# Substitutions in a nanobody directed at a bacterial urease accessory protein

A glutamate on a helix, a charged residue beside a patch of hydrophobic side chains, was the most distinctive feature of the site on the target, a bacterial urease accessory protein. The binder was a 124-residue nanobody. All structures and effects reported here came from computational assessment of the interface, and none was measured experimentally.

Target sequence: MGGDNLSATFSPELADLTIYVIDVAEGEKIPRKGGPGITHSDLLVINKIDLAPYVGASLEVMEADTAKMRPVKPYVFTNLKEKVGLETIIDFIIDKGMLRR

Starting nanobody: QVQLVESGGGLVQPGGSLRLSCAASGFSFIIYRMNWVRQPPGKGLEWVSGISAYSRTATYADSVEGRFTIIRDNDKKMVYLQMTSLKTEDTAVYYCARELLGLRPGNIDNLDVEGQGTQVTVSS

Numbering is sequential along each chain and follows no antibody scheme. In the starting model, that glutamate, target E63, formed hydrogen bonds with the backbone of binder A53, Y54 and S55 in the second binding loop (CDR2). Binder Y54 also lay against target L59, E63 and F77, and binder S55 against target E60 and A64. In CDR1, I31 rested on target F77 and V84, and Y32 hydrogen-bonded to target E87 and T88. In CDR3, L101 contacted target P74, V76 and T88.

Each variant was made from, and compared with, the best design so far, called the baseline. All substitutions were in the binder.

(1) A53K with L103N gave a far poorer predicted binder. Binder A53 had bonded to target E63 through its backbone, and binder L103 had grazed target K96, but the variant could not be placed reliably. A long lysine may have crowded CDR2 despite its complementary charge, although its effect was not isolated.

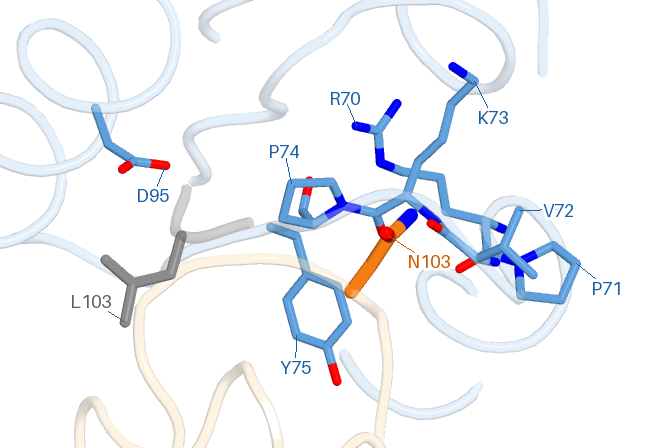
L103N is overlaid on the earlier pose near target V72, P74 and D95, with the old side chain gray, the new one orange and target residues blue. Only one of the repeated predictions is pictured each time, with dashes for its possible hydrogen bonds; the text goes by what most predictions agree on, which may be fewer bonds.

(2) The predicted effect of G102M and L103W, both in CDR3, was negative. The original residues had only brushed the target, G102 at F92 and K96 and L103 at K96. With two bulkier side chains no dependable complex emerged, perhaps because space was limited or the loop needed the flexibility of glycine.

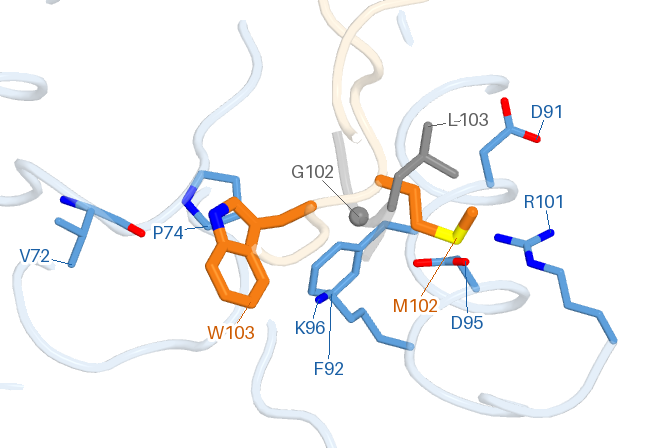
G102M and L103W are overlaid on the earlier pose near target F92, D95 and K96.

(3) S28N with Y54F produced a better predicted binder. In CDR1, N28 settled against target V84, which serine had scarcely reached. Binder F54 kept the contacts with target L59, E63 and F77 and the backbone bond to E63, suggesting that the tyrosine hydroxyl was dispensable on this largely nonpolar patch. Binder L101 also gained contact with target L43. Neither substitution could be credited alone, and both entered the baseline.

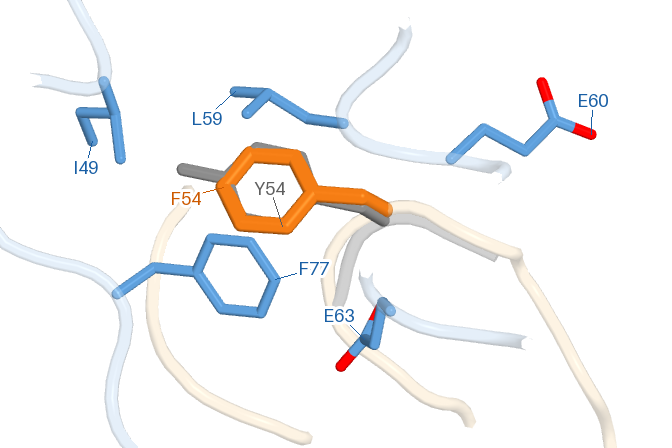
Y54F is shown with target I49, L59, E63 and F77.

(4) S52R and S55H in CDR2 had a strongly negative predicted effect. Binder S52 had lightly touched target E63, while binder S55 had fitted against target E60, E63 and A64. The variant had no reliable placement. Arginine can pair with glutamate, but small residues probably suited this close approach to the helix better.

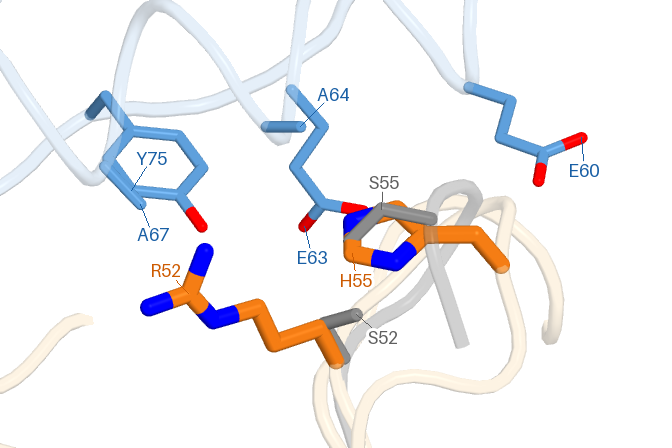
S52R and S55H are overlaid on the earlier pose beside target E60, E63 and A64.

(5) Combining I31M with S55N made a much poorer predicted binder. The contacts of binder I31 with target F77 and V84, and of binder S55 with the target helix, gave way to an uncertain arrangement. Flexible methionine may have fitted less snugly than branched isoleucine, or asparagine may have been too large.

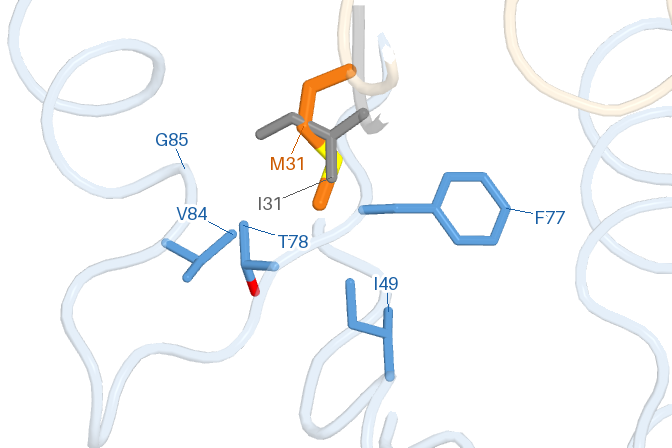
I31M is shown with target F77, V84 and G85.

(6) For N28L with L103A, the predicted effect was large and negative. Binder N28 had rested on target V84, and binder L103 had made only glancing contact with target V72, P74 and K96. No trustworthy complex was obtained, and these peripheral contacts did not explain so large a change.

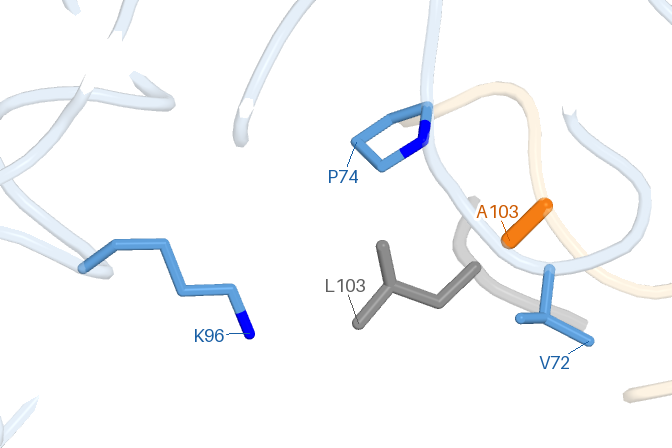
L103A is shown with target V72, P74 and K96.

(7) The variant carrying S52N and L103I was a poorer predicted binder. Binder N52 and I103 lay against target E63 and P74, respectively, which their predecessors had only skimmed, and binder G102 gained a backbone-to-backbone hydrogen bond with target Y75. However, binder I31 lost target F77 and binder S55 lost target A64. The new contacts apparently did not make up for the packing lost elsewhere.

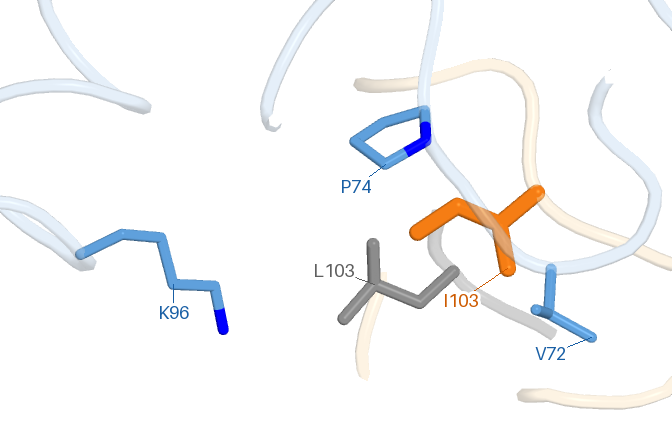
L103I is shown with target V72, P74 and K96.

(8) Y32R with the reversion F54Y had a strongly negative predicted effect. Binder Y32 had hydrogen-bonded to target T88, and binder F54 had covered target L59, E63 and F77, whereas the variant's position was unresolved. Because tyrosine at 54 had been accommodated in the starting design, exchanging the ring at 32 for a flexible, charged chain was the likelier cause.

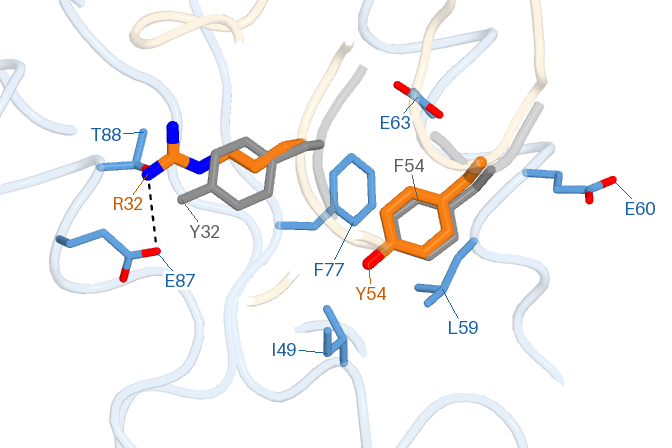
Y32R and F54Y are shown with target L59, E63, F77, E87 and T88.

(9) F54I and S55G yielded a far poorer predicted binder. Both original residues had packed against the target helix and offered their backbone to target E63, and no credible placement remained without them. Isoleucine lacks a broad aromatic face, and glycine loosens a backbone, so either could have unsettled CDR2.

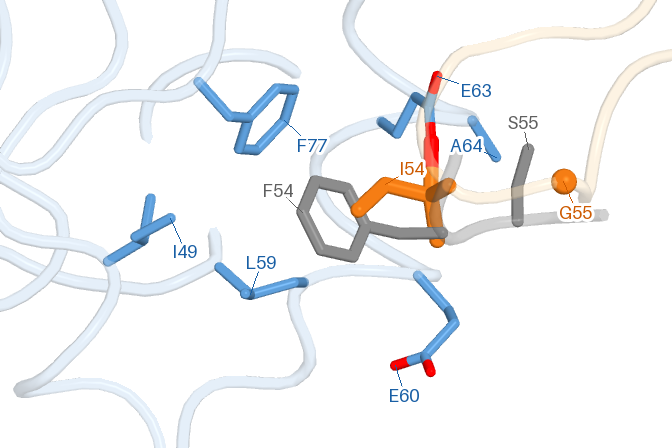
F54I and S55G are shown with target L59, E63, A64 and F77.

(10) Pairing F54D with S55G had a large negative predicted effect. The same helix contacts were at stake, and the complex was again uncertain. Aspartate removed the ring from target L59 and F77 and would have brought negative charge near target E60 and E63. Since S55G was shared with variant 9, glycine could also have accounted for both results.

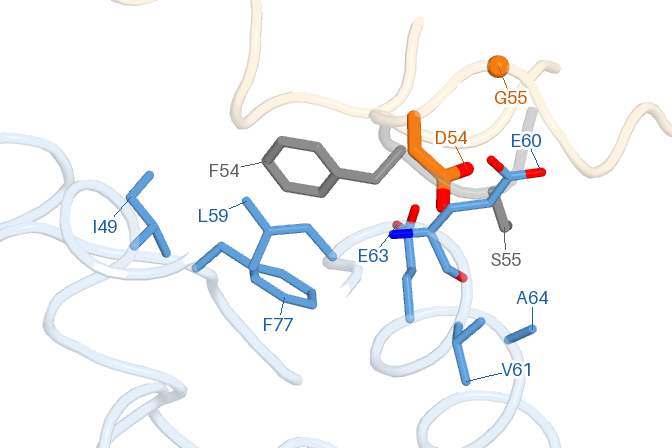
F54D and S55G are overlaid on the earlier pose near target L59, E60, E63 and F77.

(11) With N28M and F54T, the nanobody was a much poorer predicted binder. Neither the contact of position 28 with target V84 nor those of position 54 with target L59, E63 and F77 could be modelled with confidence. Threonine was probably too small and polar to replace the ring, though methionine may have contributed.

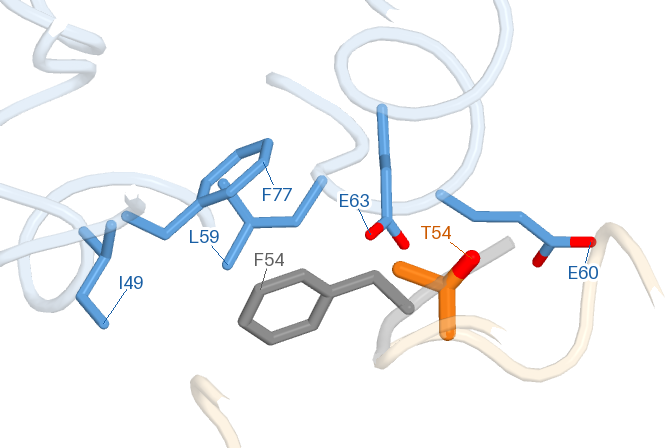
F54T is overlaid on the earlier pose near target L59, E63 and F77.

(12) The predicted effect of N28F with A53D was strongly negative. Binder N28 had contacted target V84, and the backbone of binder A53 had bonded to target E63, but the variant found no dependable orientation. Repulsion between aspartate and that glutamate was plausible, as was a poor fit of either larger side chain.

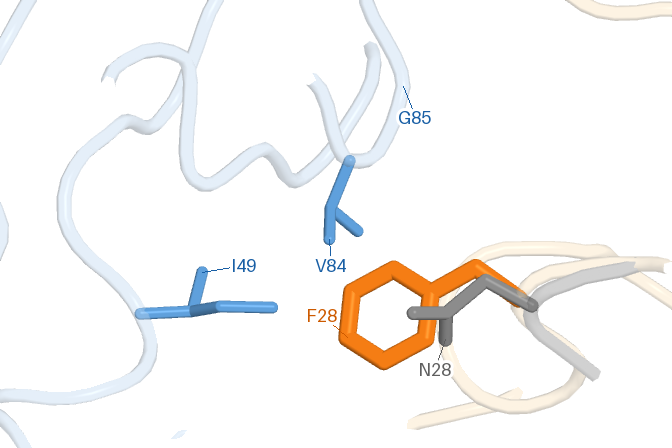
N28F is overlaid on the earlier pose near target I49, V84 and G85.

(13) S52Y together with A53E gave a far poorer predicted binder. Both small residues had adjoined target E63, S52 through a faint contact and A53 through its backbone bond. The variant could not be positioned reliably. Taken with variant 1, this suggested that bulk in this part of CDR2 was unfavorable whichever charge it carried.

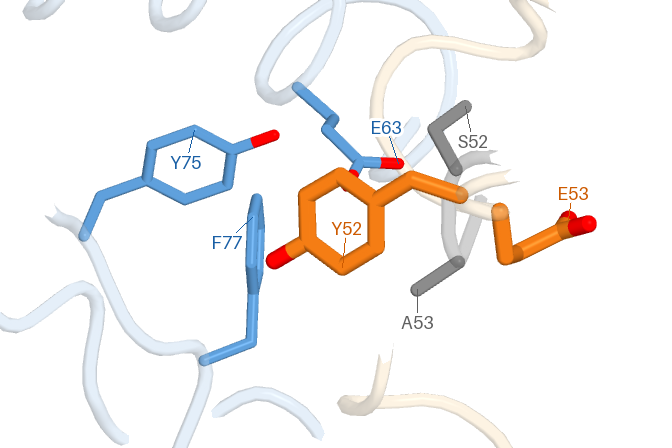
S52Y and A53E are overlaid on the earlier pose near target E63, Y75 and F77.

(14) N28S, A53S and L103F together had a positive predicted effect. Binder F103 lay against target F92 and K96, where a ring could meet both an aromatic side chain and the nonpolar stem of lysine; leucine had made only marginal contacts. Binder S53, still small, preserved the backbone bond to target E63, and binder P105 gained contact with target V72. Restoring S28 gave up most contact with target V84, so that packing appeared dispensable. All three substitutions entered the baseline, their separate contributions unknown.

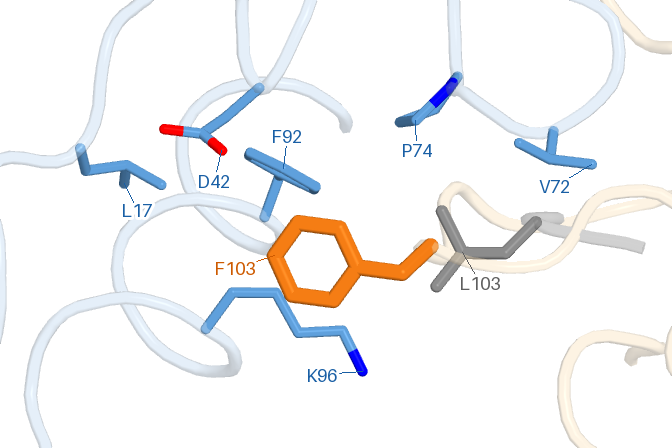
L103F is shown with target V72, P74, F92 and K96.

(15) Y32G and R33S in CDR1 made a much poorer predicted binder. Binder Y32 had hydrogen-bonded to target T88, while binder R33 had lain along target Y75 and bonded to its backbone. Neither short replacement held a steady contact, and the nanobody shifted. Binder G102 gained a backbone bond with target Y75, but binder L101 lost target L43 and V76, and binder F103 lost target F92. One or both of the long CDR1 side chains therefore seemed to help seat CDR3.

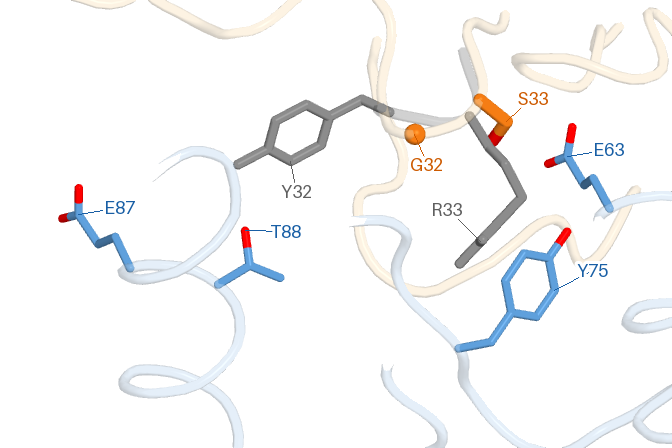
Y32G and R33S are shown with target E63, Y75, E87 and T88.

(16) A large negative predicted effect followed I31L and S55M. Binder I31 had rested on target F77 and V84, and binder S55 on target E60 and A64, whereas the variant lacked a convincing placement. Leucine preserved hydrophobicity and size, which made the long methionine the more obvious suspect, but altered branching at 31 could not be excluded.

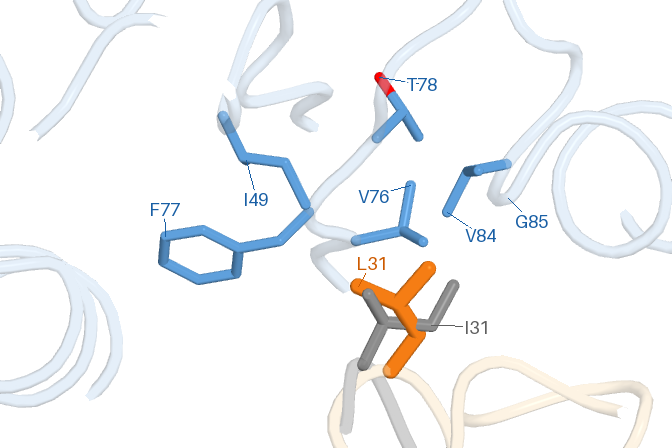
I31L is shown with target I49, F77 and V84.

(17) The combination of S53R, F54H and L101F was a far poorer predicted binder. Binder S53 and F54 had engaged target E63, and binder L101 had nestled among target L43, P74, V76, T88 and F92. No reliable complex was found. The length of arginine, the polarity of histidine or a rigid ring in the leucine's place could each have been responsible.

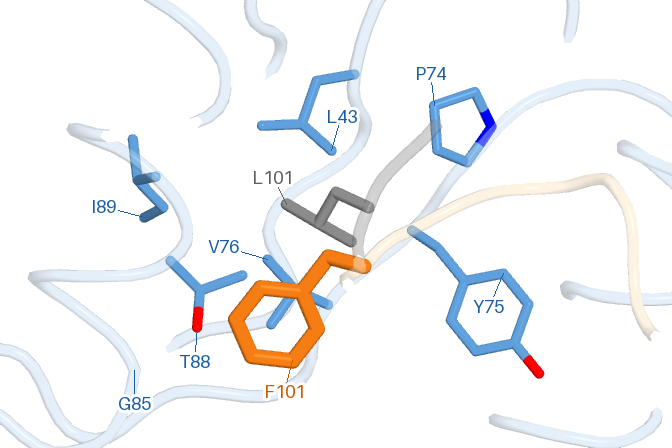
L101F is overlaid on the earlier pose among target L43, P74, V76 and T88.

(18) For R33D with R104W, the predicted effect was strongly negative. Binder R33 had packed against target Y75 and bonded to its backbone, while binder R104 had just reached target V72. The variant's orientation was uncertain. Aspartate has neither the reach nor the hydrogen-bond donors of arginine, and losing two positive charges may also have mattered near the target's acidic residues.

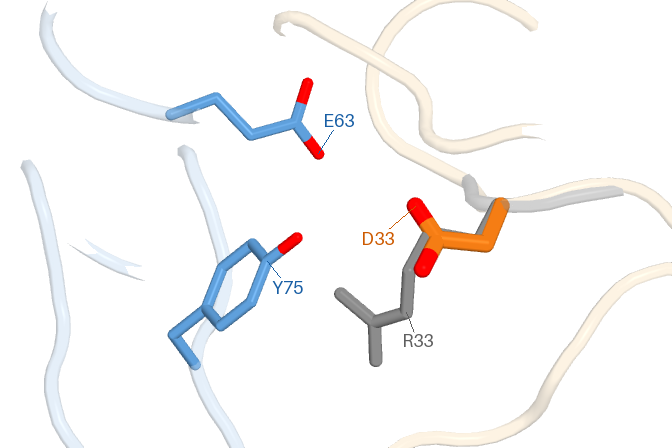
R33D is overlaid on the earlier pose near target E63 and Y75.

(19) F103Y with P105E gave a better predicted binder. The ring at 103 moved from target F92 and K96 to target V72, K73 and P74 and formed a hydrogen bond with target D42, presumably through its new hydroxyl. Binder E105 only grazed target V72, whereas proline had packed against V72 and K73. Binder R104 gained hydrogen bonds to the backbone of target R70, P71 and V72, the last through its own backbone, while binder Y32 lost its bond to target T88. The hydroxyl, the freedom gained by removing proline, or both may have let CDR3 follow the target loop. Both substitutions were kept.

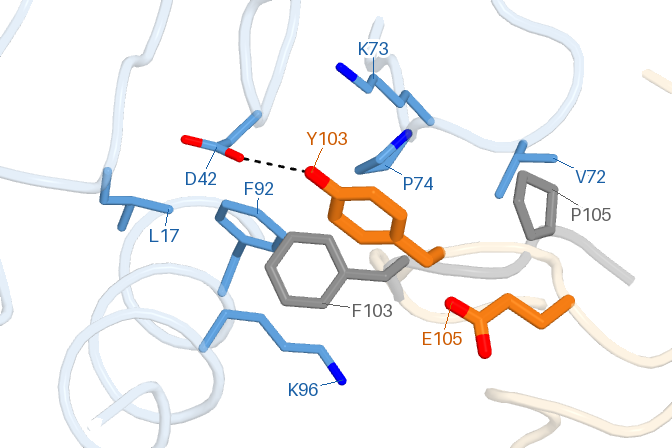
F103Y and P105E are shown with target D42, V72, K73, P74 and F92.

Variant 19 was the best design overall and a far better predicted binder than the start, with a confidently modelled interface. It differed from the start by A53S, Y54F, L103Y and P105E.

Final nanobody: QVQLVESGGGLVQPGGSLRLSCAASGFSFIIYRMNWVRQPPGKGLEWVSGISSFSRTATYADSVEGRFTIIRDNDKKMVYLQMTSLKTEDTAVYYCARELLGYREGNIDNLDVEGQGTQVTVSS

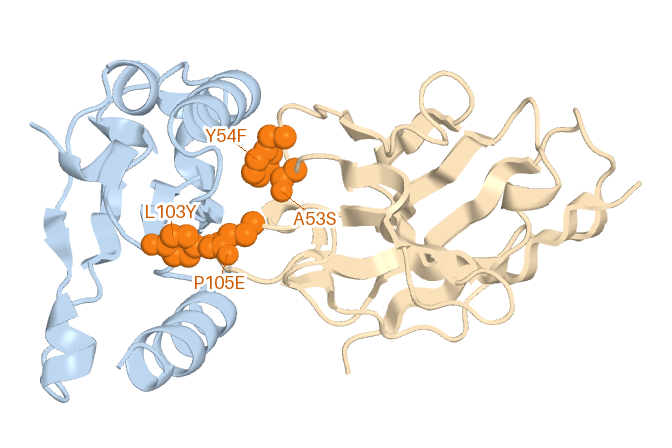
The whole final complex is shown with the target pale blue, the binder pale orange and side chains that differ from the start as orange spheres.

Because every variant combined substitutions, the preferences at single positions remained inferences. Around target E63, the predictions favored a compact CDR2 that presented the backbone of binder positions 53 to 55 to the glutamate. This meant serine at 52 and 55, serine or alanine at 53, and an aromatic ring at 54, phenylalanine in the best design, against target L59 and F77. In CDR1, they favored isoleucine at 31 on target F77 and V84, arginine at 33 along target Y75, and tyrosine at 32, although its hydrogen bond was dispensable. In CDR3, they favored leucine at 101 in the mostly hydrophobic target patch around L43, V76 and F92, tyrosine at 103 reaching target D42, and arginine at 104 bonding to the target backbone from R70 to V72. Binder positions 28 and 105 made little direct contact in the final model.

The predictions disfavored variants that put bulky or charged residues at binder positions 52 and 53, replaced S55, placed smaller or polar residues such as isoleucine, threonine, aspartate or histidine at 54, shortened Y32 and R33, or enlarged L101. They also weighed against adding contacts at the expense of the existing packing on target F77 and the helix that carries E63.